# Side-chain replacements in a minibinder for a peptidase S33 domain protein

The target is a *Saccharothrix* protein containing a peptidase S33 tripeptidyl aminopeptidase-like C-terminal domain.

Target sequence: MGGLIGQLPAVDHADRLRSVTLTHTGALDMGTTGEAPALEGERLERLIALAVPGADEESELARRVALWREMHGDVLPFDEAEYRRLEERAVAHAGTFAPSTAHIRLGAEPLPRGADDLRRATTPTLVVQGGLDPFYPPGFGRHLAALLPDATLLEIPGMGHALPAAVHHTIADAILDHIRRHP

Starting binder: SDDDDLFDGHKVQLSDILTLEDIKEIHRDYKKIERDSKSEKDLKKKLVDLLEYISILIHYNFFNN

Modelled complex:
């Protein structure tokens, strides 16, 4: 879930970005931080149990919502109805309900750029780090921001590996403030 | 417009969840929001709506990619 918000600059030329926002991602060398994803113990057992697809649409939706509960974090209130509506709207976006088994992405993939490429990325970058992200723990976002020459790091202590409405105003304020600082 | 220009000859993998087509769509949507907004408060409201749309794309791609 990284990087896309960073495509929000006002530019005359498509390849000249004035700012970039990255979220829920990390650098290719993030393994050198010594920090590991929080994917073990009972959480891992619950995620493995949730890998079994539901028998029908209702049980499949419930399974997907339970997966988002695991990724949401345990600080912000979990709005089950919100996540359910997001899954339902995702099916409507496709134009059909996909009958296939859900794909569980327990591991996240880093940006396809190495440390040297990131050190040369001079575009002002806002890095948004979830404090409770089990795939990208806070050390990964701090490392990413340290590689970038012009980075602003926003840590959201209660945010997991998700983009619920509860964080939208905070992220929107940060993006607009970042854009103002880099006209 | 030329889609490859956004990534300067190298594919930037911003997230394994969002596709390149999603990124282009969101960029176009933001440009419209910025152009059409009547005030900073209006811009923020539309940006929050865009974040909700991004959430839908994330949910779609998580189980379909």
């Amino acid at each position: 879930m990284g990087g896309l918000i960073g495509q929000l600059p006002a530019v005359d030329h498509a390849d000249r970005l004035r700012s970039v926002t990255l979220t829920h991602t990390g650098a290719l060398d993030m393994g050198t931080t010594g920090e590991a994803p929080a994917l073990e113990g009972e959480r891992l057992e619950r995620l493995i149990a949730l890998a079994v697809p539901g028998a029908d649409e209702e049980s499949e939706l419930a399974r997907r919502v339970a997966l988002w509960r695991e990724m949401h974090g345990d600080v912000l209130p979990f709005d089950e109805a919100e996540y359910r509506r997001l899954e339902e709207r995702a099916v409507a976006h496709a134009g059909t309900f996909a009958p296939s088994t859900a794909h569980i992405r327990l591991g996240a993939e880093p940006l396809p750029r190495g440390a040297d490429d990131l050190r040369r990325a001079t575009t002002p970058t806002l890095v948004v780090q979830g404090g409770l992200d089990p795939f990208y723990p806070p050390g990964f976002g701090r490392h990413l921001a340290a590689l970038l020459p012009d980075a602003t790091l926003l840590e959201i202590p209660g945010m997991g590996h998700a983009l619920p409405a509860a964080v939208h105003h905070t992220i929107a304020d940060a993006i607009l403030d970042h854009i103002r600082r880099h006209p | 417009s030329d889609d490859d220009d956004l990534f300067d000859g190298h594919k930037v993998q911003l997230s394994d969840i969002l596709t390149l087509e999603d990124i282009k769509e969101i960029h176009r949507d933001y440009k419209k929001i910025e152009r059409d907004s009547k005030s900073e408060k209006d811009l923020k409201k539309k940006l929050v709506d865009l974040l909700e749309y991004i959430s839908i794309l994330i949910h779609y791609n998580f189980f379909n990619n």

All structures and outcomes here are computed predictions, with nothing measured in a laboratory.

## 1. Ile54→Asn

With Ile54→Asn, the variant ranks far worse than the starting design. Ile54, in the binder's third helix, lies against target Leu163, whereas the asparagine variant cannot be placed reliably on the target. A polar amide is probably a poor partner for that leucine.

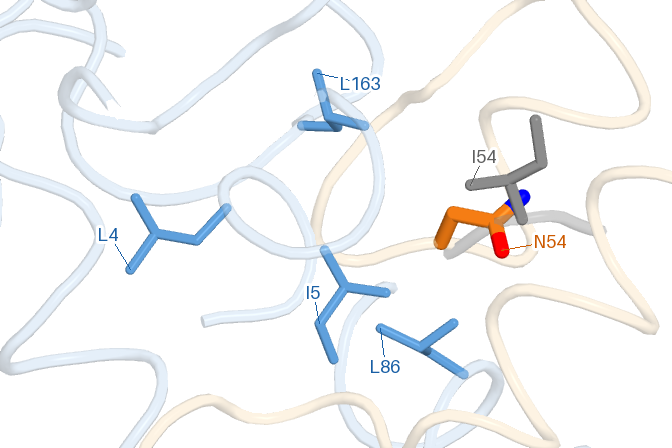
Ile54→Asn near target Leu163 and Leu86, with the old side chain gray, the new one orange and target residues blue. The close-ups each come from a single predicted structure, whose polar contacts are dashed; the discussion ignores those that don't recur across predictions.

## 2. Phe62→Lys

Phe62→Lys also ranks far worse. Like the phenylalanine, the lysine in the third helix touches target Trp68 and Met71, but binder Ile54 loses target Leu163. A flexible, charged chain likely suits this hydrophobic patch much less than an aromatic ring does.

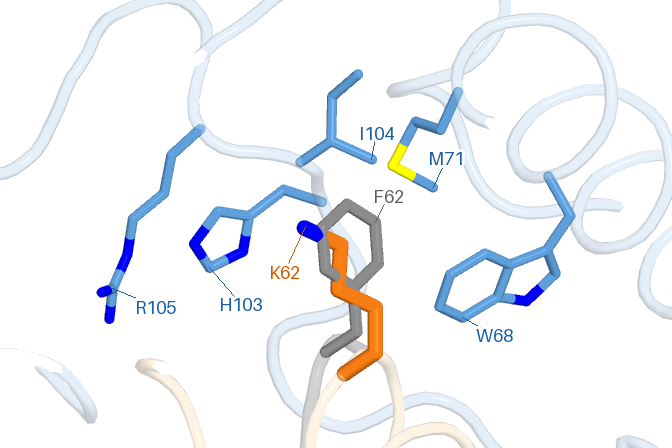
Phe62→Lys beside target Trp68 and Met71.

## 3. Asp16→Ser

Asp16→Ser ranks better and becomes the running best. The aspartate, in a binder loop, forms a salt bridge with target Arg105 but sits near the like-charged Glu109. Serine lies elsewhere, touching target Thr25 and hydrogen bonding to the backbone of Met1, Gly2 and His24. Binder Lys11 also gains target Val20, so the benefit may come from reseating this whole segment.

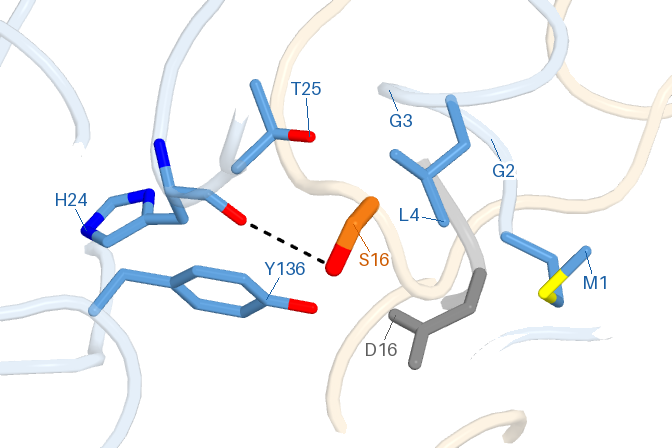
Asp16→Ser near target Met1, Gly2, His24 and Thr25, with the old binder overlaid on the new pose.

## 4. Ser15→Met

Ser15→Met leaves the ranking about the same and is not kept. This loop position retains its backbone hydrogen bonds to target Gly3 and Thr23, and methionine adds packing against His24 and His161. Neighbouring binder Ser16 loses its contact with target Thr25 and one bond to His24, which may offset the gain.

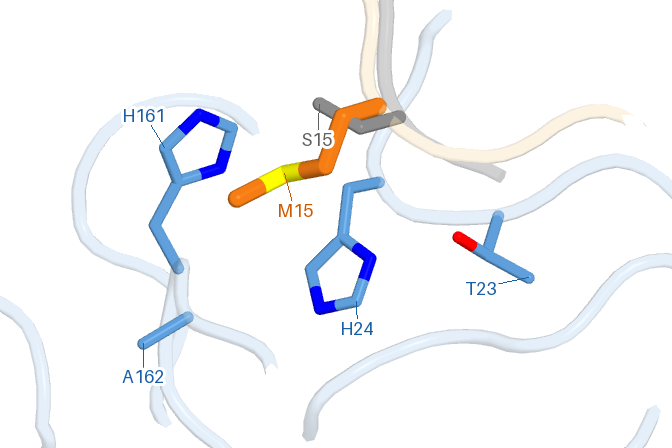
Ser15→Met with target Thr23, His24 and His161.

## 5. Phe63→Trp

The Phe63→Trp variant ranks level with the running best. Near the end of the third helix, phenylalanine contacts target Arg64, Leu67, Trp68, Glu87 and Ala102. Tryptophan trades Trp68 and Ala102 for Arg63 and Ser100, and hydrogen bonds to Glu87. The larger ring fits without evident benefit, so phenylalanine stays.

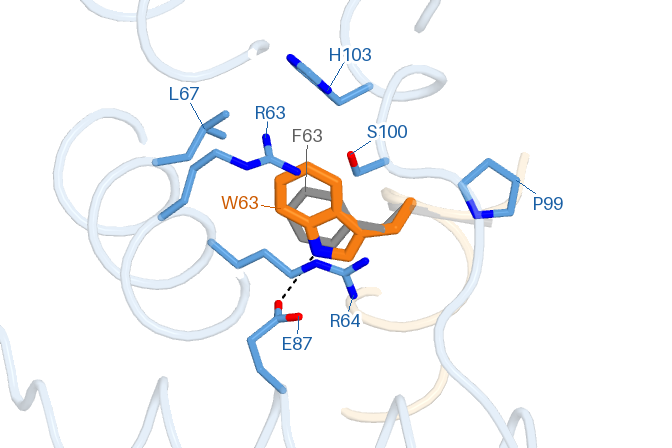
Phe63→Trp among target Arg63, Arg64, Leu67, Glu87 and Ser100.

## 6. Glu40→Gln

Glu40→Gln makes little difference to the ranking and is set aside. The glutamate, in the third helix, pairs with target Arg180, while neutral glutamine finds no consistent partner. That salt bridge appears dispensable.

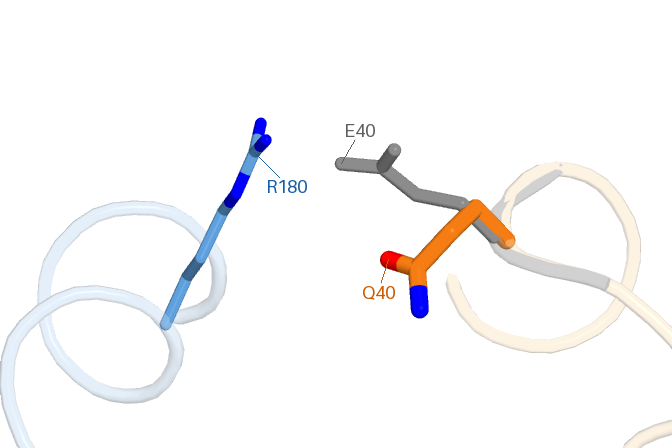
Glu40→Gln near target Arg180.

## 7. Ile58→Phe

After Ile58→Phe, the design ranks about as before. Isoleucine rests on target Leu163, one helical turn from binder Ile54, whereas phenylalanine reaches Trp68, His161 and Ala162 instead. One set of contacts seems to substitute for the other, and isoleucine remains.

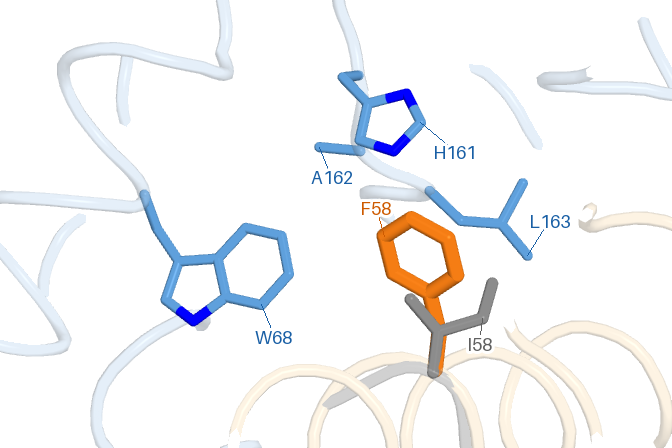
Ile58→Phe with target Trp68, His161, Ala162 and Leu163.

## 8. Lys11→Leu

The Lys11→Leu variant ranks better and is carried forward with Ser16. Both residues pair the binder's strand with target Ser19 and Thr21 through backbone hydrogen bonds. Lysine packs only against target Val20, while leucine also meets Pro9, Ala10 and Leu17, a nonpolar cluster that plausibly prefers an uncharged partner.

Elsewhere, binder Asp4 gains target His13, and binder Asp5 and Asp8 engage target Arg16, although binder Ser16 loses its bonds to target Met1 and Gly2.

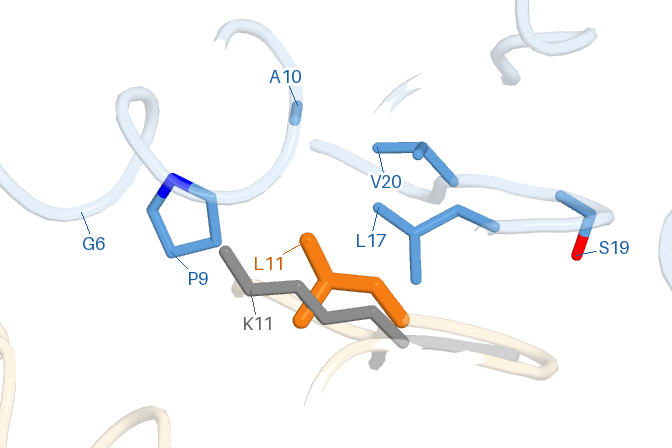
Lys11→Leu among target Pro9, Ala10, Leu17 and Val20.

## 9. Leu43→Glu

Leu43→Glu ranks much like the running best and is not adopted. Either side chain touches target Leu176 from the third helix. Perhaps this position is exposed enough for glutamate to pack with its methylene groups while leaving its charge in water.

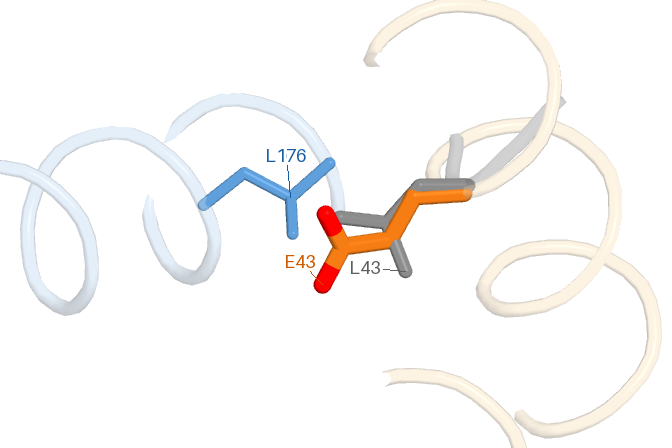
Leu43→Glu beside target Leu176.

## 10. Leu14→Ser

Little changes in the ranking with Leu14→Ser. Leucine, on the binder's strand, lies against target Thr23. Serine hydrogen bonds to the backbone of target Gly6 and takes over the backbone bonds to Thr21 and Thr23 from binder Gln13. The strand seems able to adjust and stay paired, but leucine is retained.

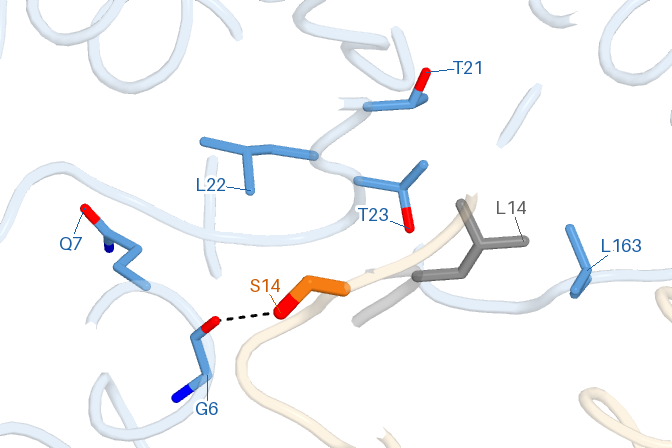
Leu14→Ser near target Gly6, Thr21 and Thr23.

## 11. Leu47→Asn

Leu47→Asn ranks far worse than the running best. From the third helix, leucine nestles against target Ala172, Ile175 and Leu176. With asparagine, no dependable binding arrangement is predicted. A shorter, polar side chain probably leaves this nonpolar surface poorly covered, and asparagine also tends to destabilize helices.

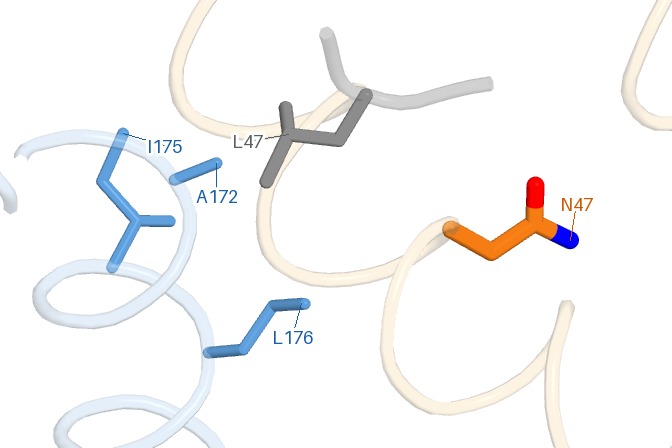
Leu47→Asn near target Ala172, Ile175 and Leu176, with the variant overlaid on the earlier design's pose.

## 12. Gly9→Ile

With Gly9→Ile, the design ranks worse. Glycine, in the loop just before the binder's strand, makes backbone hydrogen bonds to target Arg18 and Ser19. Isoleucine adds contact with target Leu17 but loses the Ser19 bond, and binder Asp4, Asp5 and Asp8 give up contacts with target His13 and Arg16. The loop may need a backbone shape that a branched residue resists.

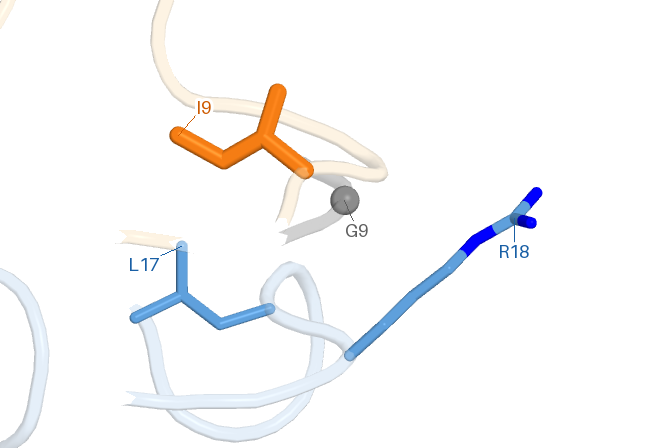
Gly9→Ile beside target Leu17 and Arg18.

## 13. Phe63→Tyr

Phe63→Tyr neither raises nor lowers the ranking appreciably, so phenylalanine stays. Tyrosine keeps target Arg64, Leu67 and Glu87, adds Ala102, and hydrogen bonds to Trp68 where phenylalanine packs against it. Binder Phe62 loses target Phe135. As with tryptophan, extra hydrogen bonding brings no clear advantage.

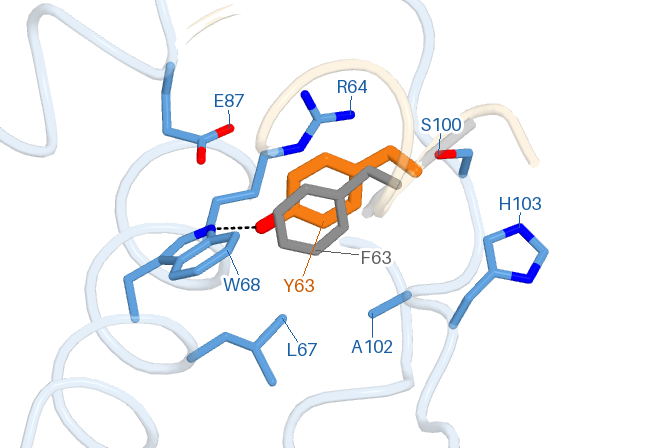
Phe63→Tyr among target Arg64, Leu67, Trp68, Glu87 and Ala102.

## 14. Leu47→Tyr

The Leu47→Tyr variant ranks worse, though the drop is smaller than with asparagine. Tyrosine keeps target Ile175 and Leu176 but exchanges Ala172 for Ile179, which binder Tyr30 no longer touches. Together, the two replacements suggest that this site favors a nonpolar side chain of about leucine's size.

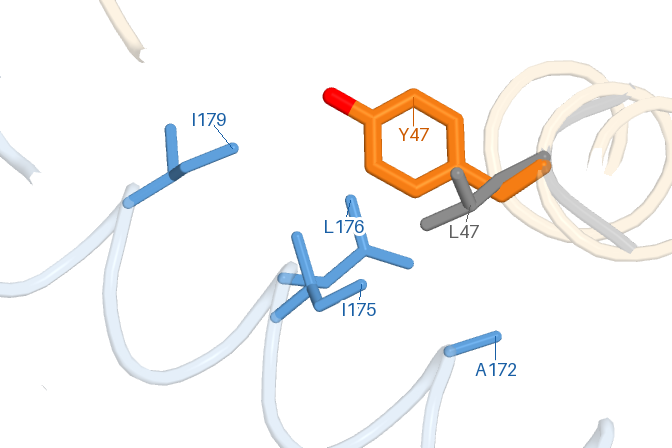
Leu47→Tyr with target Ala172, Ile175, Leu176 and Ile179.

## 15. Glu52→Asp

Glu52→Asp ranks about the same and is not kept. Both acids form a salt bridge from the third helix to target Arg89, whose long, flexible side chain can presumably accommodate the shorter partner.

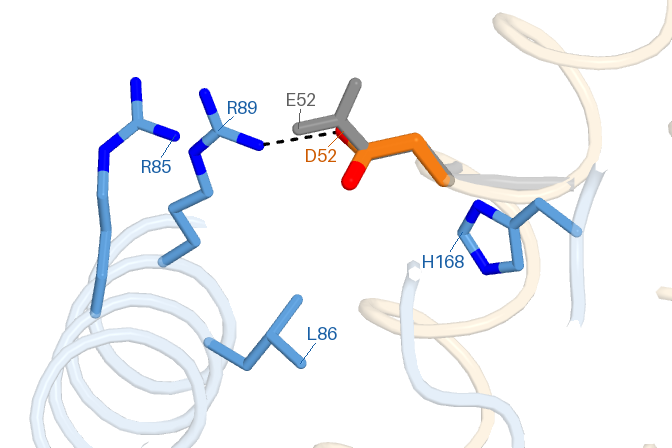
Glu52→Asp near target Arg89 and His168.

## What this target wants from a binder

The overall best design carries Asp16→Ser and Lys11→Leu. It ranks better than the start, and its interface is predicted with confidence.

Final binder: SDDDDLFDGHLVQLSSILTLEDIKEIHRDYKKIERDSKSEKDLKKKLVDLLEYISILIHYNFFNN

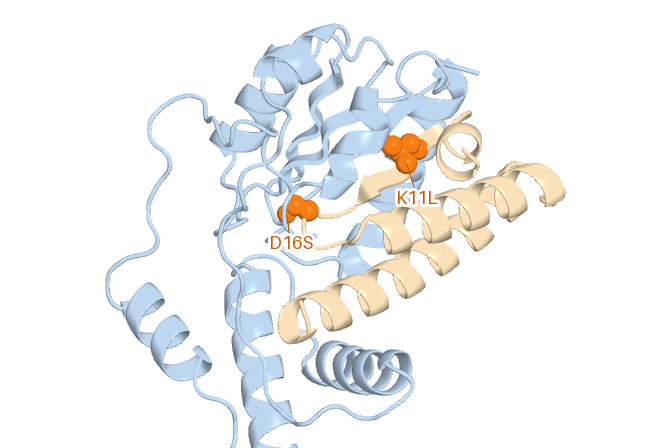
The whole final complex, with the target pale blue, the binder pale orange and the side chains that differ from the start as orange spheres.

The predictions favor a hydrophobic face on the binder's third helix: Leu47 against target Ala172, Ile175 and Leu176, Ile54 against Leu163, and Phe62 against Trp68 and Met71. Binder Leu51, Ser55, His59 and Tyr60 also make several contacts each, but their importance is untested.

They also favor a binder strand paired with target Ser19 to Thr23, with nonpolar Leu11 facing the target's Pro9, Ala10, Leu17 and Val20. Flexible Gly9 is preferred before the strand, and small, neutral Ser16 after it.

Binder position 63 accepts phenylalanine, tyrosine or tryptophan, and positions 14, 15, 40, 43, 52 and 58 each tolerate the one alternative tried. For predicted binding, the things to avoid are polar or charged replacements at 47, 54 and 62, a bulky ring at 47, and a branched side chain at 9.